Interviewer: The target is a GIY-YIG nuclease family protein from a Dehalococcoidia bacterium: MANVRGTYALLLILEKETAITVGKLANCSFPPGHYLYVGSALGGLPSRLRRHLRGGKRLHWHIDYLRQEAKVVEVWYLVSDERVECRWYQAAAAMPQAQVLLTGFGSTGCGCHSHLLYFASTPTFEAFRRQLGEKGLDLRKMSPGGQRSWPRPEQTA

The starting minibinder is: QSAEEAYREAQRLVVESPEASRLFEELSARERARVRAAGGIPKINEIPKKAAKRFLREYRRRLRERQ

The two are predicted to dock like this:
């Protein structure tokens, strides 16, 4: 399972309206609700998800600034060698109540204009799976902390 | 075209079109500047349903002017 590649979405909740500075991208008040962030882990899902889910780390990506204020409540992921995060973003944007609040979030190196969507009410795994069609049949979800059960790549078999 | 249909189209365009994305950011930056000038903390912007038709009209106008 080490070095398993794939695409993922972080579902976050922001409990109250909060002023957040996202690097140089934004310094604004963010509404309460759910945020869905789409990323790819071409270097490995376990290490990438562990990084997003651990606390107290350096700020590098736009998502790091949001995660300081918002709590991850669910992770959706798909094991695949295909680079499909822009397709995932477009699928999430087609879900009911999806809104683009900020362009340029997390989209360096791809054709998407953003990887972040806002929902005033809880988006569901099932609704997202439907937006992915047949490709959503293998979609998985986990709670925060579920990544700890994945093997670490420090030992070669 | 209903307000809901216009809203969905505007949101799709911001995702898919560089012109729509630029217009979205331009209008958002203008509103943020207005709020800061009035002494407030700007909210991160969105296209509300009631503003979606106006957004689409401005987007279409800019596309026509490129012809």
């Amino acid at each position: 399972m080490a070095n398993v590649r794939g695409t993922y979405a972080l579902l976050l909740i922001l409990e109250k309206e909060t002023a957040i500075t996202v690097g140089k991208l934004a310094n604004c008040s963010f509404p309460p609700g759910h945020y869905l962030y789409v990323g790819s882990a071409l270097g490995g899902l376990p290490s990438r998800l562990r990084r997003h889910l651990r606390g107290g780390k350096r700020l590098h990506w736009h998502i790091d600034y949001l995660r300081q204020e918002a709590k991850v409540v669910e992770v959706w992921y798909l094991v695949s060698d295909e680079r499909v995060e822009c397709r995932w973003y477009q699928a999430a944007a087609a879900m009911p109540q999806a809104q683009v609040l900020l362009t340029g979030f997390g989209s360096t190196g791809c054709g998407c204009h953003s990887h972040l969507l806002y929902f005033a009410s809880t988006p569901t795994f099932e609704a997202f799976r439907r937006q992915l069609g047949e490709k959503g049949l293998d979609l998985r979800k986990m709670s925060p902390g579920g990544q700890r059960s994945w093997p670490r790549p420090e030992q070669t078999a | 075209q209903s307000a809901e249909e216009a809203y969905r189209e505007a949101q799709r365009l911001v995702v898919e079109s560089p012109e729509a994305s630029r217009l979205f950011e331009e209008l958002s930056a203008r509103e943020r500047a207005r709020v800061r000038a009035a002494g407030g903390i700007p909210k991160i912007n969105e296209i509300p349903k009631k503003a979606a038709k106006r957004f689409l009209r401005e987007y279409r106008r800019r596309l026509r002017e490129r012809q």

Designer: All structures and shifts in binding discussed here are computed, with no measurement to confirm them.

Interviewer: How does the binder fare with P18I+E46W?

Designer: It ranks far lower than the start, which remains our template. Binder P18 rests against target H113, while binder E46 only grazes target L101. The mutant has no reliable pose, so the contacts cannot say which change is responsible.

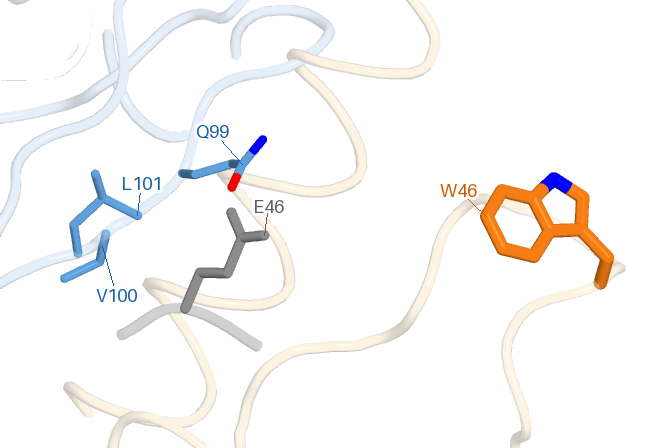
E46W overlaid on the earlier pose near target Q99, V100 and L101, with the old side chain gray, the new one orange and the target's residues blue. Only one of the repeated predictions is pictured each time, with dashes for its possible hydrogen bonds; the text follows the consensus of the predictions, so the two can differ.

Interviewer: What about Y7Q+K43W?

Designer: The pair is predicted to diminish binding sharply. In the template, Y7 in helix 1 leans on target Q99, and loop residue K43 brushes target E17, C28 and S29. Losing one aromatic ring or accommodating another could be costly, but the mutant's placement is too uncertain to tell.

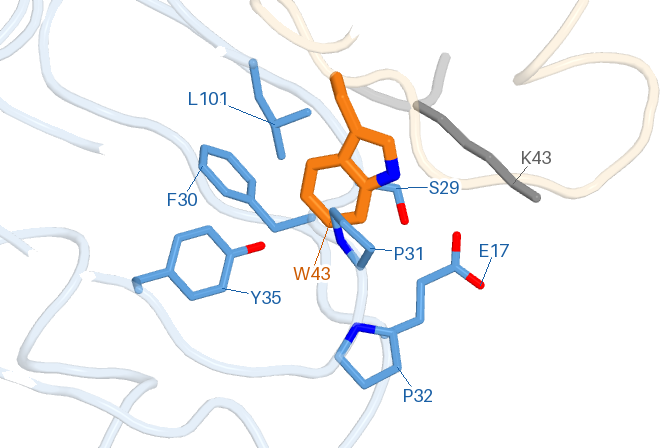
K43W overlaid on the earlier pose, with target E17, S29, F30 and P31 nearby.

Interviewer: And S21N+N45L?

Designer: This mutant ranks far higher and becomes the template. In helix 3, N45 hardly reaches target L101, whereas leucine nestles against target P31, L101 and Y118. A nonpolar side chain plausibly suits that hydrophobic patch, although N21, which keeps serine's contact with target H113, may contribute too. Elsewhere, binder Y7 and R36 gain hydrogen bonds to the target backbone, while binder V14 and F24 lose packing.

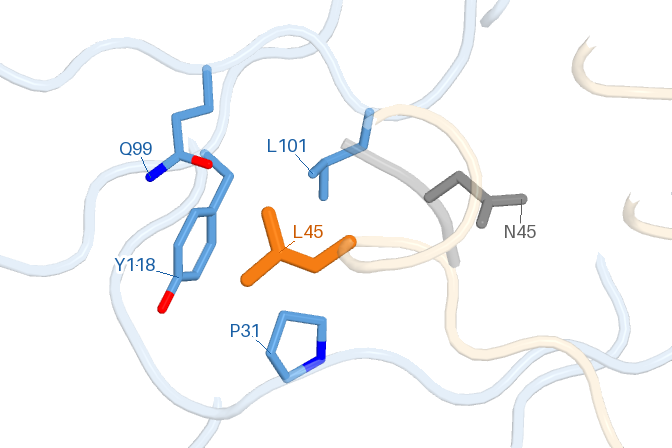
N45L beside target P31, Q99, L101 and Y118.

Interviewer: What does Q11M+E25G do?

Designer: It ranks lower, so the template stays. Binder Q11 hydrogen-bonds to the backbone of target A98 and V100. Methionine still touches V100 but lacks the amide for those bonds, a likely cost. Binder position 25 skims target T103 either way, though glycine could also loosen helix 2.

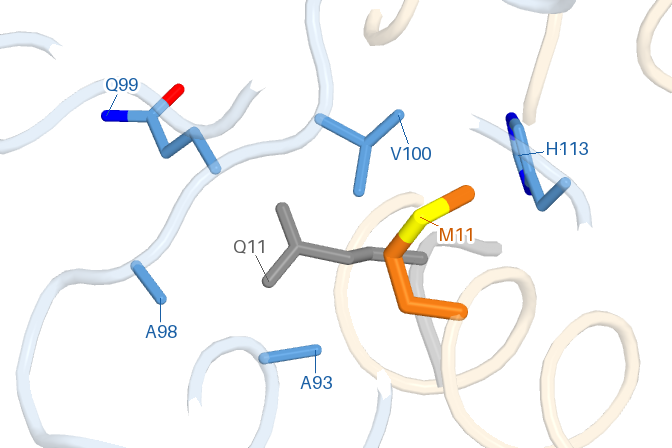
Q11M with target A98, Q99 and V100.

Interviewer: How about Y7S+R36L?

Designer: It is predicted to diminish binding greatly. Binder Y7 lies against target Q99 and bonds to the V100 backbone, while binder R36 bonds to the backbone of target L25 and N27. Neither replacement holds a lasting contact. Serine is probably too short, and leucine's side chain cannot donate hydrogen bonds.

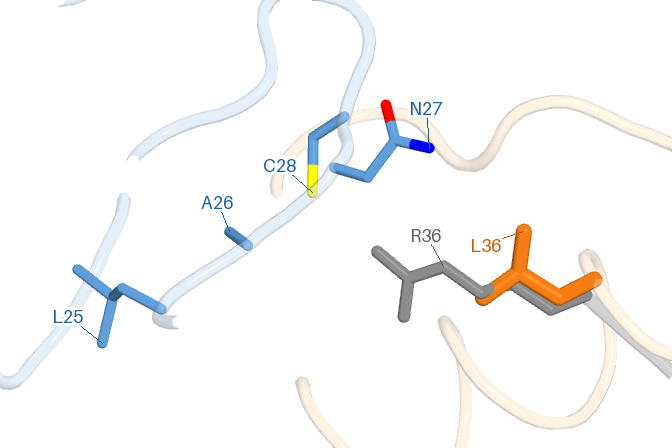
R36L beside target L25, A26, N27 and C28.

Interviewer: Where does L27F+P48N land?

Designer: It ranks higher, and both changes join the template. In helix 3, P48 only grazes target V100 and L101, but asparagine hydrogen-bonds to the L101 backbone. Binder position 27 has no stable target contact before or after, so any effect there is presumably indirect. Binder Y7 also switches its hydrogen bond from target V100 to Q99. The new bond from N48 is an appealing explanation, but neither change is tested alone.

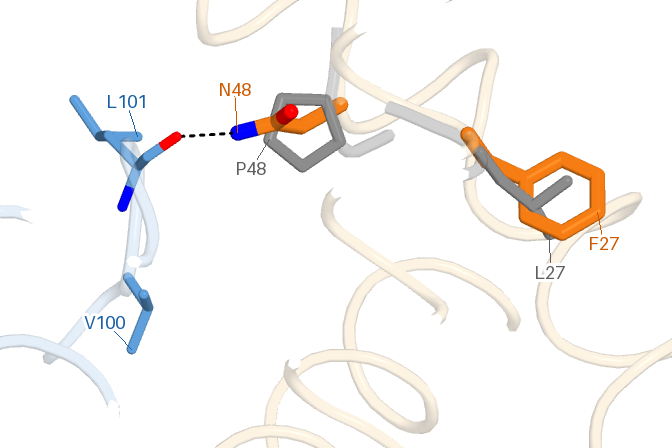
P48N and L27F, with target V100 and L101.

Interviewer: What happens with E25K+I44V?

Designer: The rank is about the same, and the template is retained. Binder E25 now hydrogen-bonds to target T103, a bond lysine gives up. Valine preserves binder I44's packing against target C28, F30 and L101 and its backbone bond with S29. That suggests a slightly smaller branched side chain is enough, and that the E25 bond is dispensable.

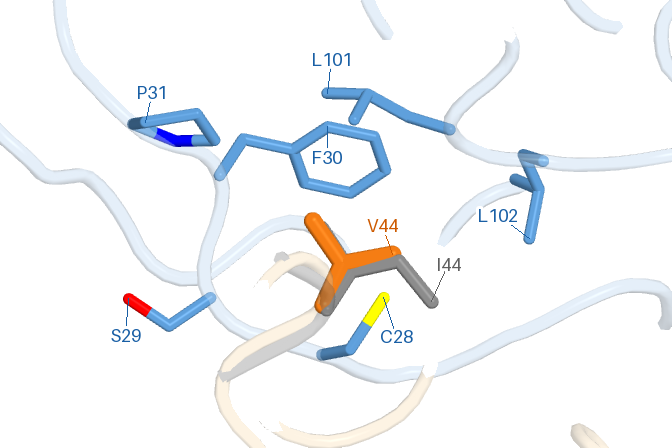
I44V among target C28, S29, F30 and L101.

Interviewer: And I44M+N48Q?

Designer: That mutant ranks far lower, with no dependable pose. Both changes keep the general chemistry but lengthen the reach. Methionine may fit poorly against target C28, F30 and L101, or glutamine may overshoot the L101 backbone that binder N48 bonds to.

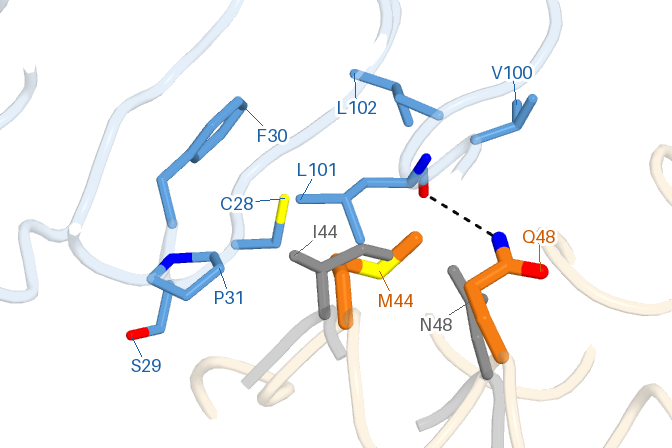
I44M and N48Q near target C28, F30, V100 and L101.

Interviewer: What is the result for V15D+S17A?

Designer: These changes are predicted to diminish binding. Binder V15 sits against target A93, and its backbone bonds to target Q90 and H113. Aspartate trades all that for a hydrogen bond to target Y89, apparently a poor exchange at a partly nonpolar spot. Alanine loses binder S17's faint contact with target H113, and binder Q11 and V14 stop packing against target V100.

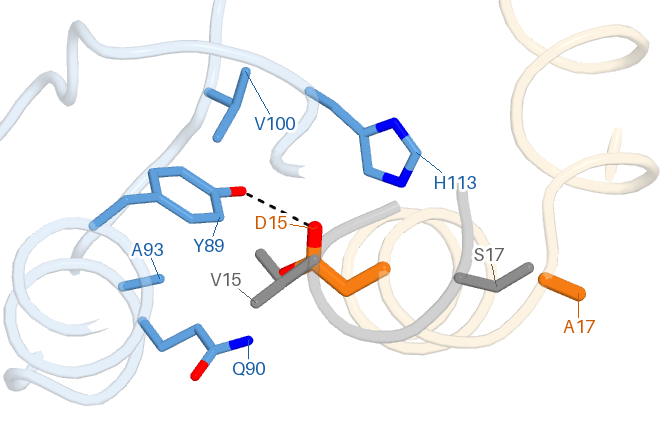
V15D and S17A with target Y89, Q90, A93 and H113.

Interviewer: How does N21Y+N48Y compare?

Designer: It ranks far below the template. Binder N21 fits against target T103 and H113, and binder N48 bonds to the target's L101 backbone. Tyrosine may be too bulky at either site, though without a trustworthy pose that is conjecture.

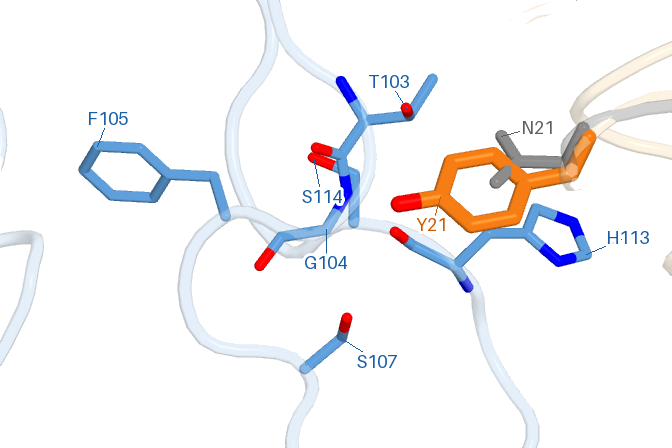
N21Y overlaid on the earlier pose near target T103, G104, F105 and H113.

Interviewer: What about V15H+N48I?

Designer: A large drop in rank follows, and the pose is unresolved. Histidine puts a polar ring where binder V15 meets target A93, and isoleucine cannot make binder N48's side-chain hydrogen bond. Every replacement of N48 so far ranks far lower, but each comes with a second change.

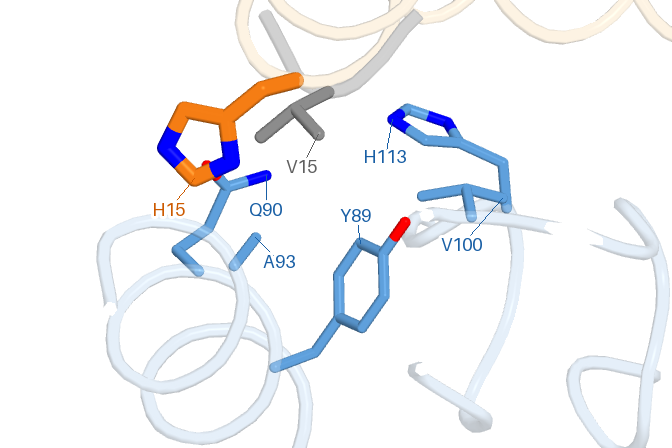
V15H overlaid on the earlier pose beside target Y89, Q90, A93 and H113.

Interviewer: And R32P+P42Q?

Designer: This pair is predicted to diminish binding severely, with no convincing pose. Binder R32 only skirts target L25, A26, C28 and L102, but proline there could disrupt helix 2. Binder P42 rests on target C28 and pairs backbones with S29, an arrangement that glutamine's flexibility might unsettle.

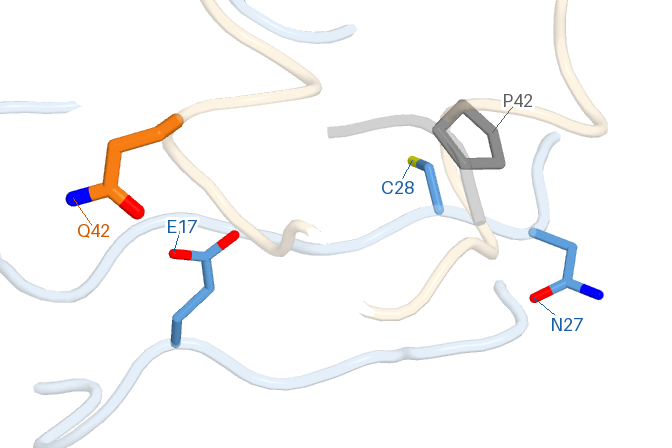
P42Q overlaid on the earlier pose near target E17, N27 and C28.

Interviewer: What comes of Q11R+P18E?

Designer: It ranks lower. Arginine keeps binder Q11's contact with target Q99 and bonds to the A98 backbone, but loses both the packing and the hydrogen bond at V100. Binder position 18 still touches target H113. Losing hold of V100 may matter, though binder V15 and E25 also shed hydrogen bonds.

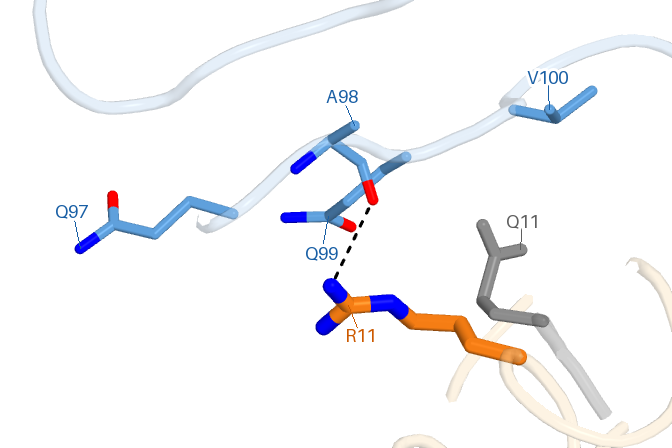
Q11R beside target Q97, A98, Q99 and V100.

Interviewer: How does Q11L+V14F do?

Designer: The mutant ranks below the template. Binder L11 still meets target Q99, and binder F14 keeps the backbone bond to target H113, but both lose their predecessors' contacts with target V100. Extra hydrophobicity seems no substitute for the fit of glutamine and valine.

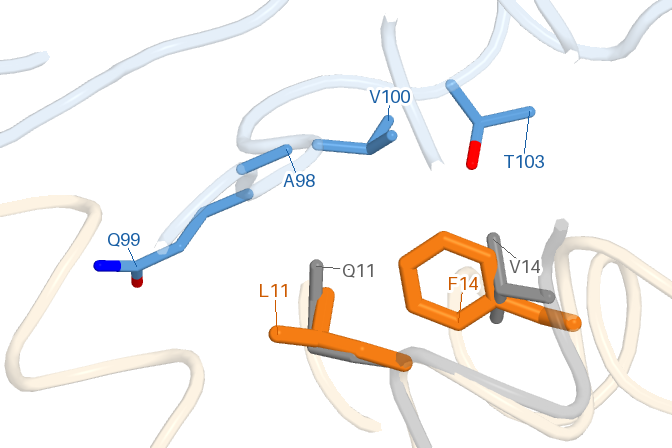
Q11L and V14F with target A98, Q99, V100 and T103.

Interviewer: What about I41T+K43Q?

Designer: Its rank is essentially unchanged, so the template stands. In the binder's loop, I41 brushes target A19, C28 and S29, and threonine brushes only S29. Binder K43 lies against target E17, while glutamine also hydrogen-bonds to it and touches S29. The extra contacts bring no evident net gain.

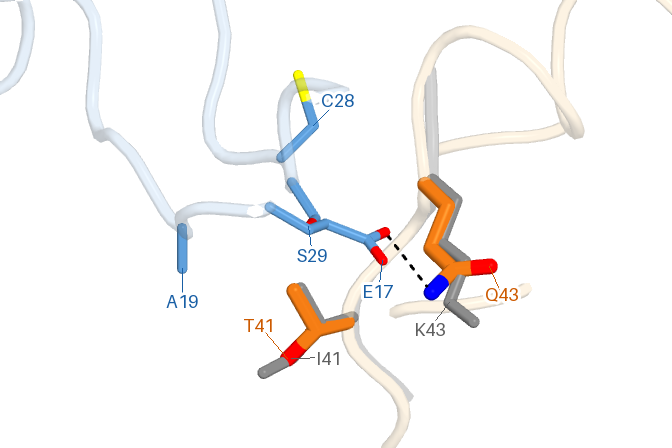
K43Q and I41T near target E17, A19, C28 and S29.

Interviewer: And Q11E+E25D?

Designer: It ranks far lower. Binder D25 retains the hydrogen bond to target T103. Binder E11 keeps glutamine's shape and its contact with target Q99, yet loses V100. Glutamate lacks the amide donor, which suggests why it cannot keep that backbone bond, though the contacts do not explain the size of the drop.

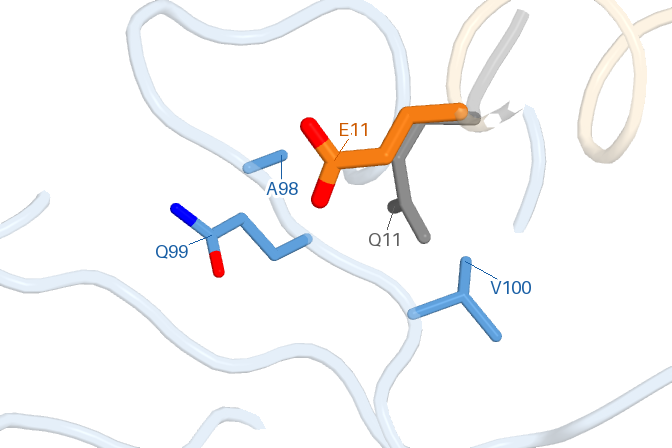
Q11E beside target A98, Q99 and V100.

Interviewer: Which design is best overall?

Designer: The template carrying S21N+L27F+N45L+P48N ranks far higher than the start and has a confidently predicted interface: QSAEEAYREAQRLVVESPEANRLFEEFSARERARVRAAGGIPKILEINKKAAKRFLREYRRRLRERQ

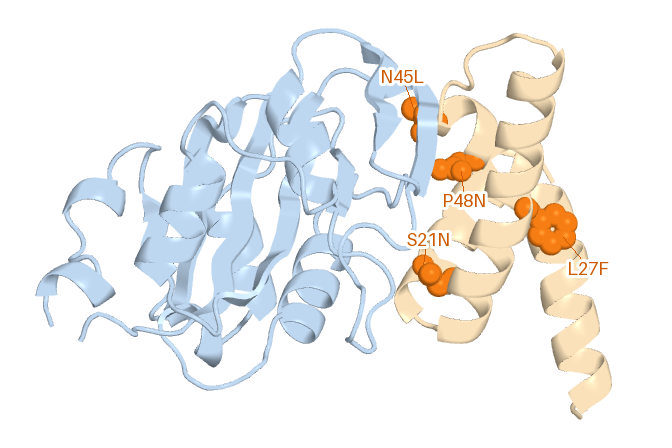
The final complex, with the target pale blue, the binder pale orange and the side chains that differ from the start as orange spheres.

Interviewer: What does this target want from a binder?

Designer: The predictions favor hydrophobic packing flanked by hydrogen bonds to the target's backbone. On the binder, that means isoleucine or valine at 44 against target C28, F30 and L101, leucine at 45 against L101, and P42 and position 44 pairing backbones with target S29. Binder Q11, R36 and N48 supply donors for the backbone of target V100, N27 and L101, respectively. Binder Y7 covers target Q99, compact V14 and V15 meet target V100 and A93, and binder P18 and N21 sit against target H113.

Binder positions 25, 41 and 43 tolerate some substitutions. The predictions argue against replacing Q11 or N48, putting large rings at 14, 15, 21, 43 or 46, or placing proline within helix 2 at 32. Because changes come in pairs, these preferences for individual positions remain inferences.